Scientist: The target is a STAS domain-containing protein from Amycolatopsis: MLPGQRVPGEKPDLAVSTCRRKDGVLILTAVGEIDAATVGRFRTELSGACVKGRHVILDLSGVGFLSCAGLQALEEANAASPRFSVIVKTALVSRILDVSGVGADLDVRWDVEDVML

The starting antibody Fv is: VH: EVQLLESGGGLVQPGGSLRLSCAASGFTFSNYPMSWVRQAPGKGLEWVSSISGSGGSTYYADSVKGRFTISRDNSKNTLYLQMNSLRAEDTAVYYCARLGFLYRKSEPSDSVWGQGTTVTVSS VL: QAVLTQPASLSASPGASASLTCTLRSGFSVGDYSIYWYQQKPGSPPQYLLRYISDSIKQQGSGVPSRFSGSKDASANAGILLISGLQSEDEADYYCMIIDNMAFVFGGGTKLTVL

Colleague: All structures and outcomes here are computed predictions, not laboratory measurements.

Scientist: Numbering each chain sequentially, what happens with heavy-chain arginine 104 to tryptophan in CDR-H3, plus light-chain asparagine 101 to tyrosine in CDR-L3?

Colleague: The pair is expected to hurt. The arginine lies against target Arg109 despite their like charges, and the asparagine meets target Ala91. The mutant cannot be placed reliably, so the cause is unclear.

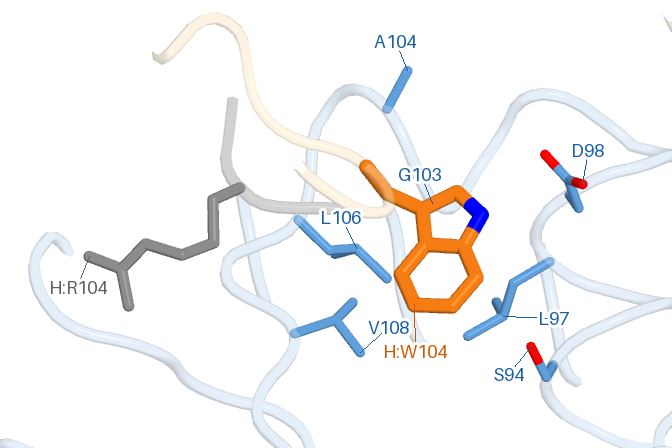
Heavy-chain arginine 104 (gray) to tryptophan (orange), overlaid on the earlier pose, with target residues including Leu97, Leu106 and Val108 in blue. In every panel, a dashed line is a polar contact in that particular model; the text goes by what most predictions agree on, which may be fewer bonds.

Scientist: And heavy-chain glycine 53 to arginine, in CDR-H2?

Colleague: It comes out behind in the prediction. The glycine only grazes target Asp114. Arginine could in principle pair with that acid, but no dependable pose supports this.

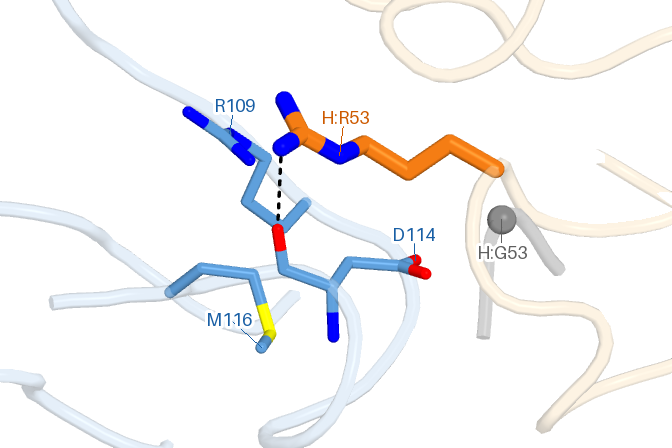
Heavy-chain glycine 53 to arginine, with target Arg109, Asp114 and Met116.

Scientist: What about heavy-chain tyrosine 103 to arginine with light-chain aspartate 100 to serine?

Colleague: Together they are predicted to weaken binding. The tyrosine hydrogen-bonds to the backbone of target Ser94 and rests against target Leu97, Asp98, Gly103 and Val108. The aspartate forms a salt bridge with target Arg95. The new arrangement is uncertain, but losing either the ring or the negative charge could be costly.

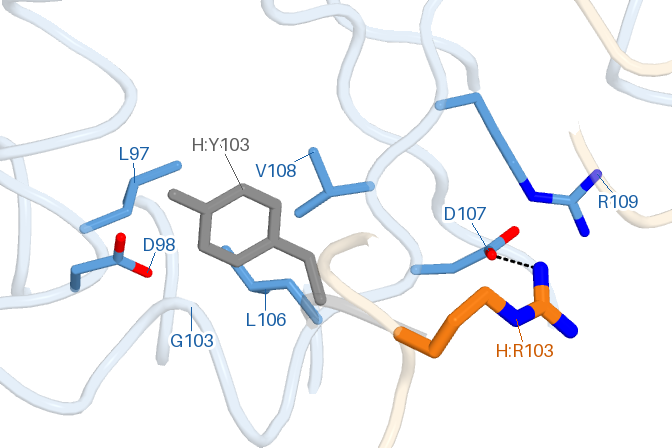
Heavy-chain tyrosine 103 to arginine, with target Leu97, Asp98, Gly103 and Val108.

Scientist: How does heavy-chain serine 50 to proline fare?

Colleague: This replacement is expected to hurt. The serine sits against target Trp110, and the mutant has no trustworthy pose. Proline restricts the backbone and removes its amide hydrogen, which may disturb the base of CDR-H2.

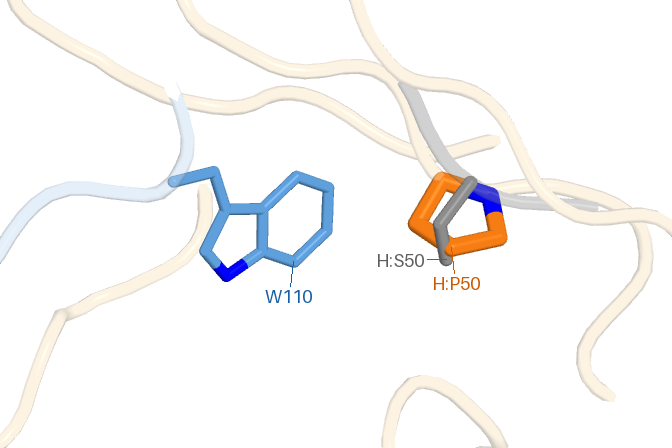
Heavy-chain serine 50 to proline, with target Trp110.

Scientist: And next door, heavy-chain isoleucine 51 to tyrosine?

Colleague: Binding is predicted to weaken. The isoleucine hardly reaches target Trp110 and the mutant's placement is unresolved, so the contacts offer no explanation.

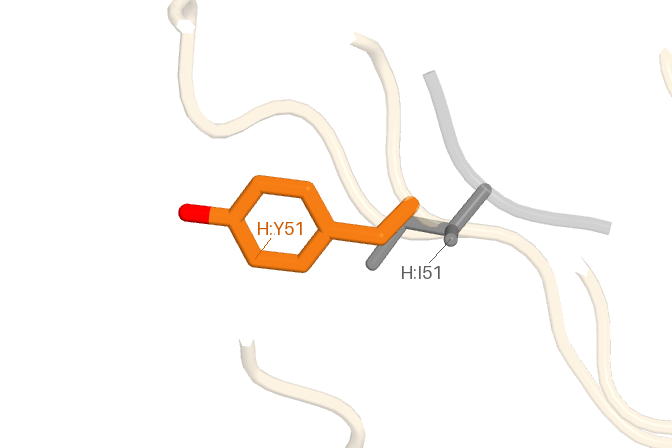
Heavy-chain isoleucine 51 to tyrosine, with no target residue close enough to draw.

Scientist: What does light-chain methionine 102 to phenylalanine do in CDR-L3?

Colleague: It comes out ahead in the prediction and becomes the best design so far. Methionine touches target Trp110, while phenylalanine keeps that contact and adds target Lys89. A broad, rigid ring probably fits the indole and the lysine's hydrocarbon stem better than a flexible chain does.

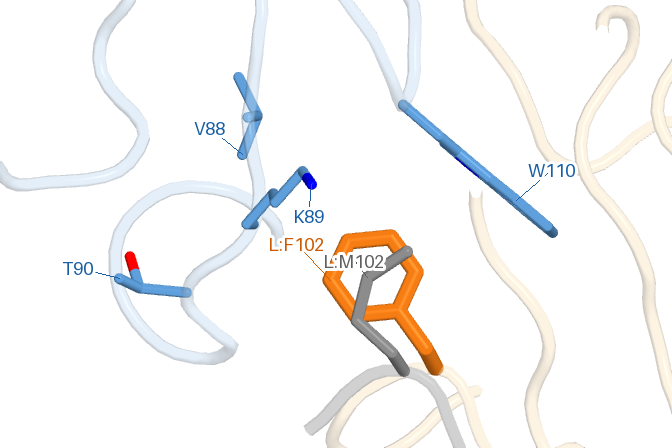
Light-chain methionine 102 to phenylalanine, with target Val88, Lys89, Thr90 and Trp110.

Scientist: On that background, what about heavy-chain arginine 104 to tryptophan with heavy-chain lysine 105 to asparagine?

Colleague: They are expected to hurt badly. Beforehand, the arginine meets target Arg109, while the lysine hydrogen-bonds to target Asn78 and lies against target Asp105. Removing a positive charge beside that acid may matter, but with two replacements and no reliable pose, neither can be singled out.

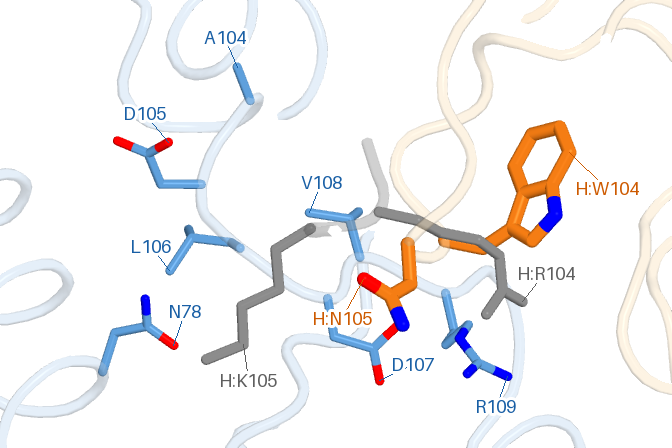
Heavy-chain arginine 104 to tryptophan and lysine 105 to asparagine, with target Asn78, Asp105 and Arg109.

Scientist: And heavy-chain leucine 102 to phenylalanine in CDR-H3, with light-chain isoleucine 57 to methionine in CDR-L2?

Colleague: This mutant comes out behind the best design so far in the prediction. The leucine only brushes target Val108, whereas the ring presses against it and target Ser94 and Asp98. Methionine keeps the isoleucine's contacts with target Ser100 and Gly101 and adds Val99. However, light-chain Ile53 loses target Asp98, so the added bulk may displace more useful packing.

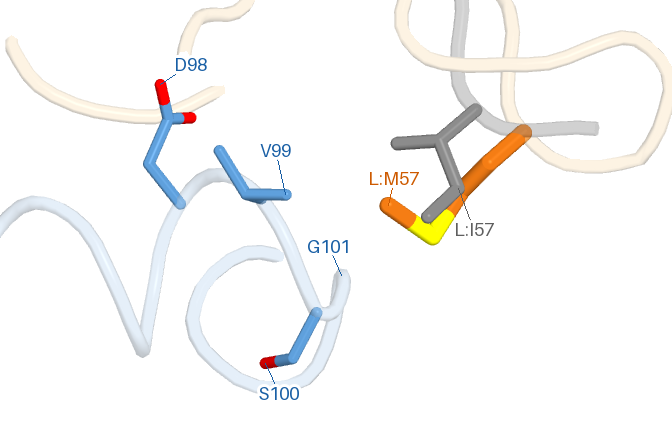
Light-chain isoleucine 57 to methionine, with target Asp98, Val99, Ser100 and Gly101.

Scientist: What comes of heavy-chain serine 52 to tyrosine, with light-chain tyrosine 33 to phenylalanine in CDR-L1?

Colleague: Predicted binding is about the same, and neither is kept. The new tyrosine still meets target Trp110 but lacks the serine's hydrogen bond to target Asp111. Either light-chain ring lies against target Arg95.

Elsewhere, heavy-chain Asn31 gains a hydrogen bond to target Arg109, and heavy-chain Leu102 reaches target Leu97 and Asp98. Heavy-chain Ser50 and Ser54 lose packing, so gains and losses may cancel.

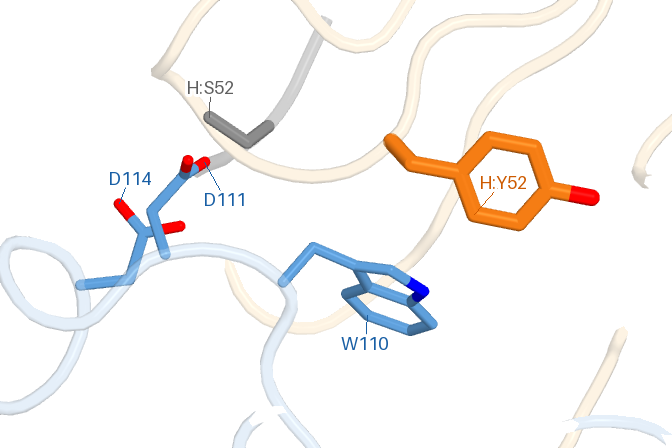
Heavy-chain serine 52 to tyrosine, with target Trp110, Asp111 and Asp114.

Scientist: How about serine 54 to valine and arginine 104 to glutamine, both heavy-chain?

Colleague: The combination is predicted to weaken binding. Valine preserves the packing against target Glu113 and Asp114 and the backbone hydrogen bond to Asp114, but has no hydroxyl for the serine's side-chain bond to that acid. Glutamine removes the like charge beside target Arg109, yet only skims the surface. New backbone bonds from heavy-chain Gly53 and Gly56 apparently do not compensate.

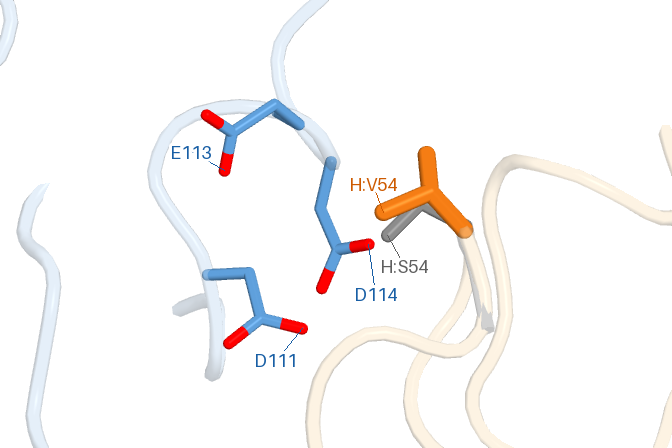
Heavy-chain serine 54 to valine, with target Asp111, Glu113 and Asp114.

Scientist: In CDR-L3, what about light-chain isoleucine 99 to phenylalanine with light-chain phenylalanine 104 to tyrosine?

Colleague: They are predicted to strengthen binding greatly, and both join the best design so far. Neither old residue touches the target consistently. Now light-chain Phe99 rests against target Trp110 and light-chain Tyr104 grazes it, plausibly filling out an aromatic pocket.

Heavy-chain Leu102 also gains target Leu97 and Asp98, and heavy-chain Arg104 leaves target Arg109 to hydrogen-bond with the backbone of target Leu106, which may ease repulsion. This mutant alone cannot divide the credit between the replacements.

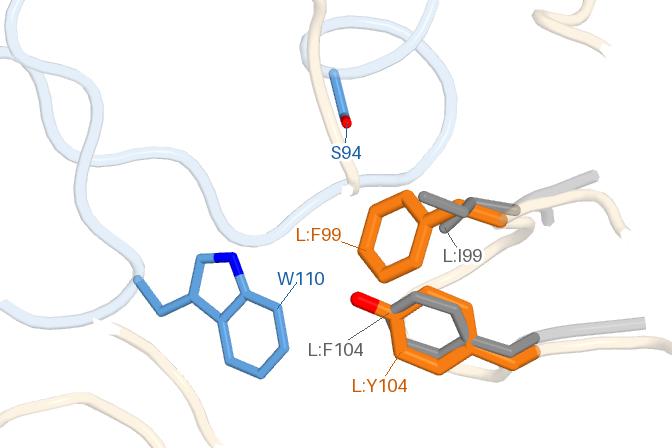
Light-chain isoleucine 99 to phenylalanine and phenylalanine 104 to tyrosine, with target Ser94 and Trp110.

Scientist: From there, what does light-chain phenylalanine 99 to leucine do?

Colleague: It comes out far behind in the prediction. Leucine fails to hold the contact with target Trp110. Light-chain Asp100 also loses its salt bridge to target Arg95, and light-chain Phe102 loses target Thr90. Since neither leucine nor isoleucine makes a steady contact here, the ring's reach and flat face seem to matter beyond hydrophobicity alone.

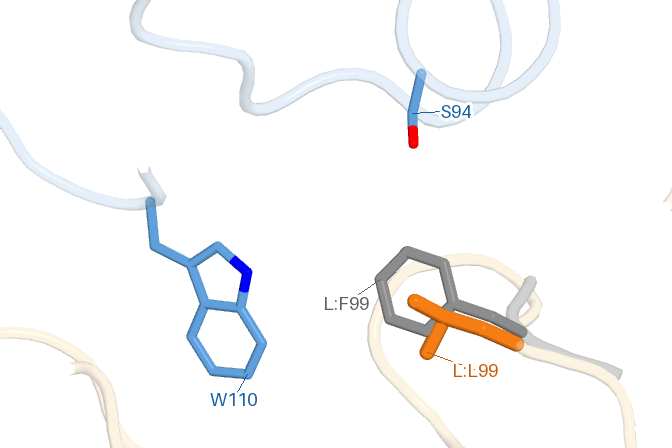
Light-chain phenylalanine 99 to leucine, with target Ser94 and Trp110.

Scientist: And heavy-chain arginine 104 to tyrosine with light-chain asparagine 101 to glycine?

Colleague: That pairing is expected to hurt. Tyrosine trades the hydrogen bond to target Leu106 for packing against target Asp107 and Arg109, and glycine keeps little of the contact with target Ala91. Heavy-chain Tyr103 gains target Val108, but heavy-chain Leu102 loses it along with target Leu97. Either replacement could be responsible.

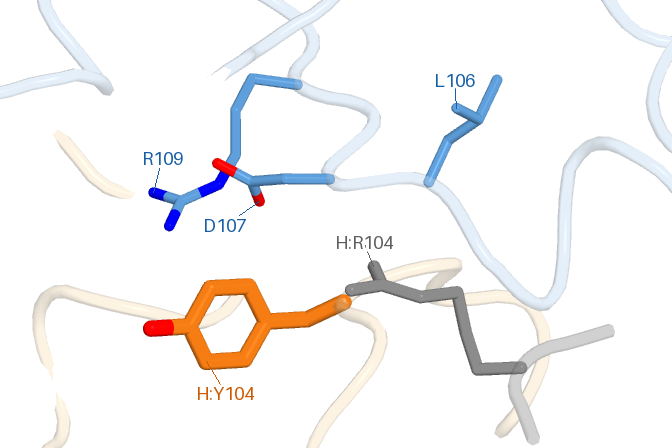
Heavy-chain arginine 104 to tyrosine, the old binder overlaid on the new pose, with target Leu106, Asp107 and Arg109.

Scientist: What happens with light-chain isoleucine 53 to tyrosine, in CDR-L2?

Colleague: It is predicted to weaken binding sharply. Isoleucine touches target Asp98 and Val99, while tyrosine keeps only Val99. Light-chain Tyr33 gains a hydrogen bond to target Arg95, but heavy-chain Arg104 loses its bond to target Leu106. The larger ring may fit poorly against this helix and shift the interface.

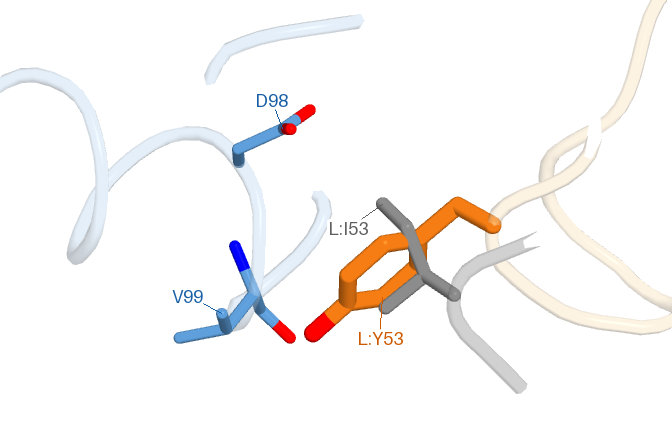
Light-chain isoleucine 53 to tyrosine, with target Asp98 and Val99.

Scientist: Which design ranks highest overall?

Colleague: The one with three light-chain replacements: isoleucine 99 to phenylalanine, methionine 102 to phenylalanine and phenylalanine 104 to tyrosine. It comes out far ahead of the start in the prediction, with a confidently modelled interface: VH: EVQLLESGGGLVQPGGSLRLSCAASGFTFSNYPMSWVRQAPGKGLEWVSSISGSGGSTYYADSVKGRFTISRDNSKNTLYLQMNSLRAEDTAVYYCARLGFLYRKSEPSDSVWGQGTTVTVSS VL: QAVLTQPASLSASPGASASLTCTLRSGFSVGDYSIYWYQQKPGSPPQYLLRYISDSIKQQGSGVPSRFSGSKDASANAGILLISGLQSEDEADYYCMIFDNFAYVFGGGTKLTVL

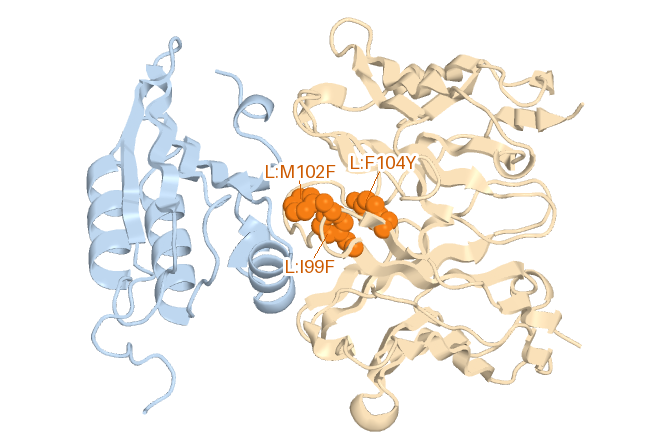
The whole final complex, target pale blue and binder pale orange, with side chains that differ from the start as orange spheres.

Scientist: So what does this target want from a binder?

Colleague: The predictions favor surrounding target Trp110 with aromatic rings, from light-chain Phe99 and Phe102 and heavy-chain Tyr59 and Phe101, alongside the small heavy-chain Pro33, Ser50 and Ser52. Along the helix bearing target Leu97 to Val99, they favor aliphatic side chains, as in light-chain Ile53 and heavy-chain Leu102.

Around this packing, they favor matched polar partners. Heavy-chain Ser54 and Ser57 hydrogen-bond to target Asp114 and Asp111, and heavy-chain Arg104 to the target backbone. Salt bridges join light-chain Asp100 to target Arg95, light-chain Arg51 to target Asp98, and heavy-chain Lys105 to target Asp105.

The clearest things to avoid are leucine at light-chain 99 and tyrosine at light-chain 53, followed by proline, tyrosine and arginine at heavy-chain 50, 51 and 53, respectively. Every mutant replacing heavy-chain Arg104 is also predicted to weaken binding, though each carries a second replacement.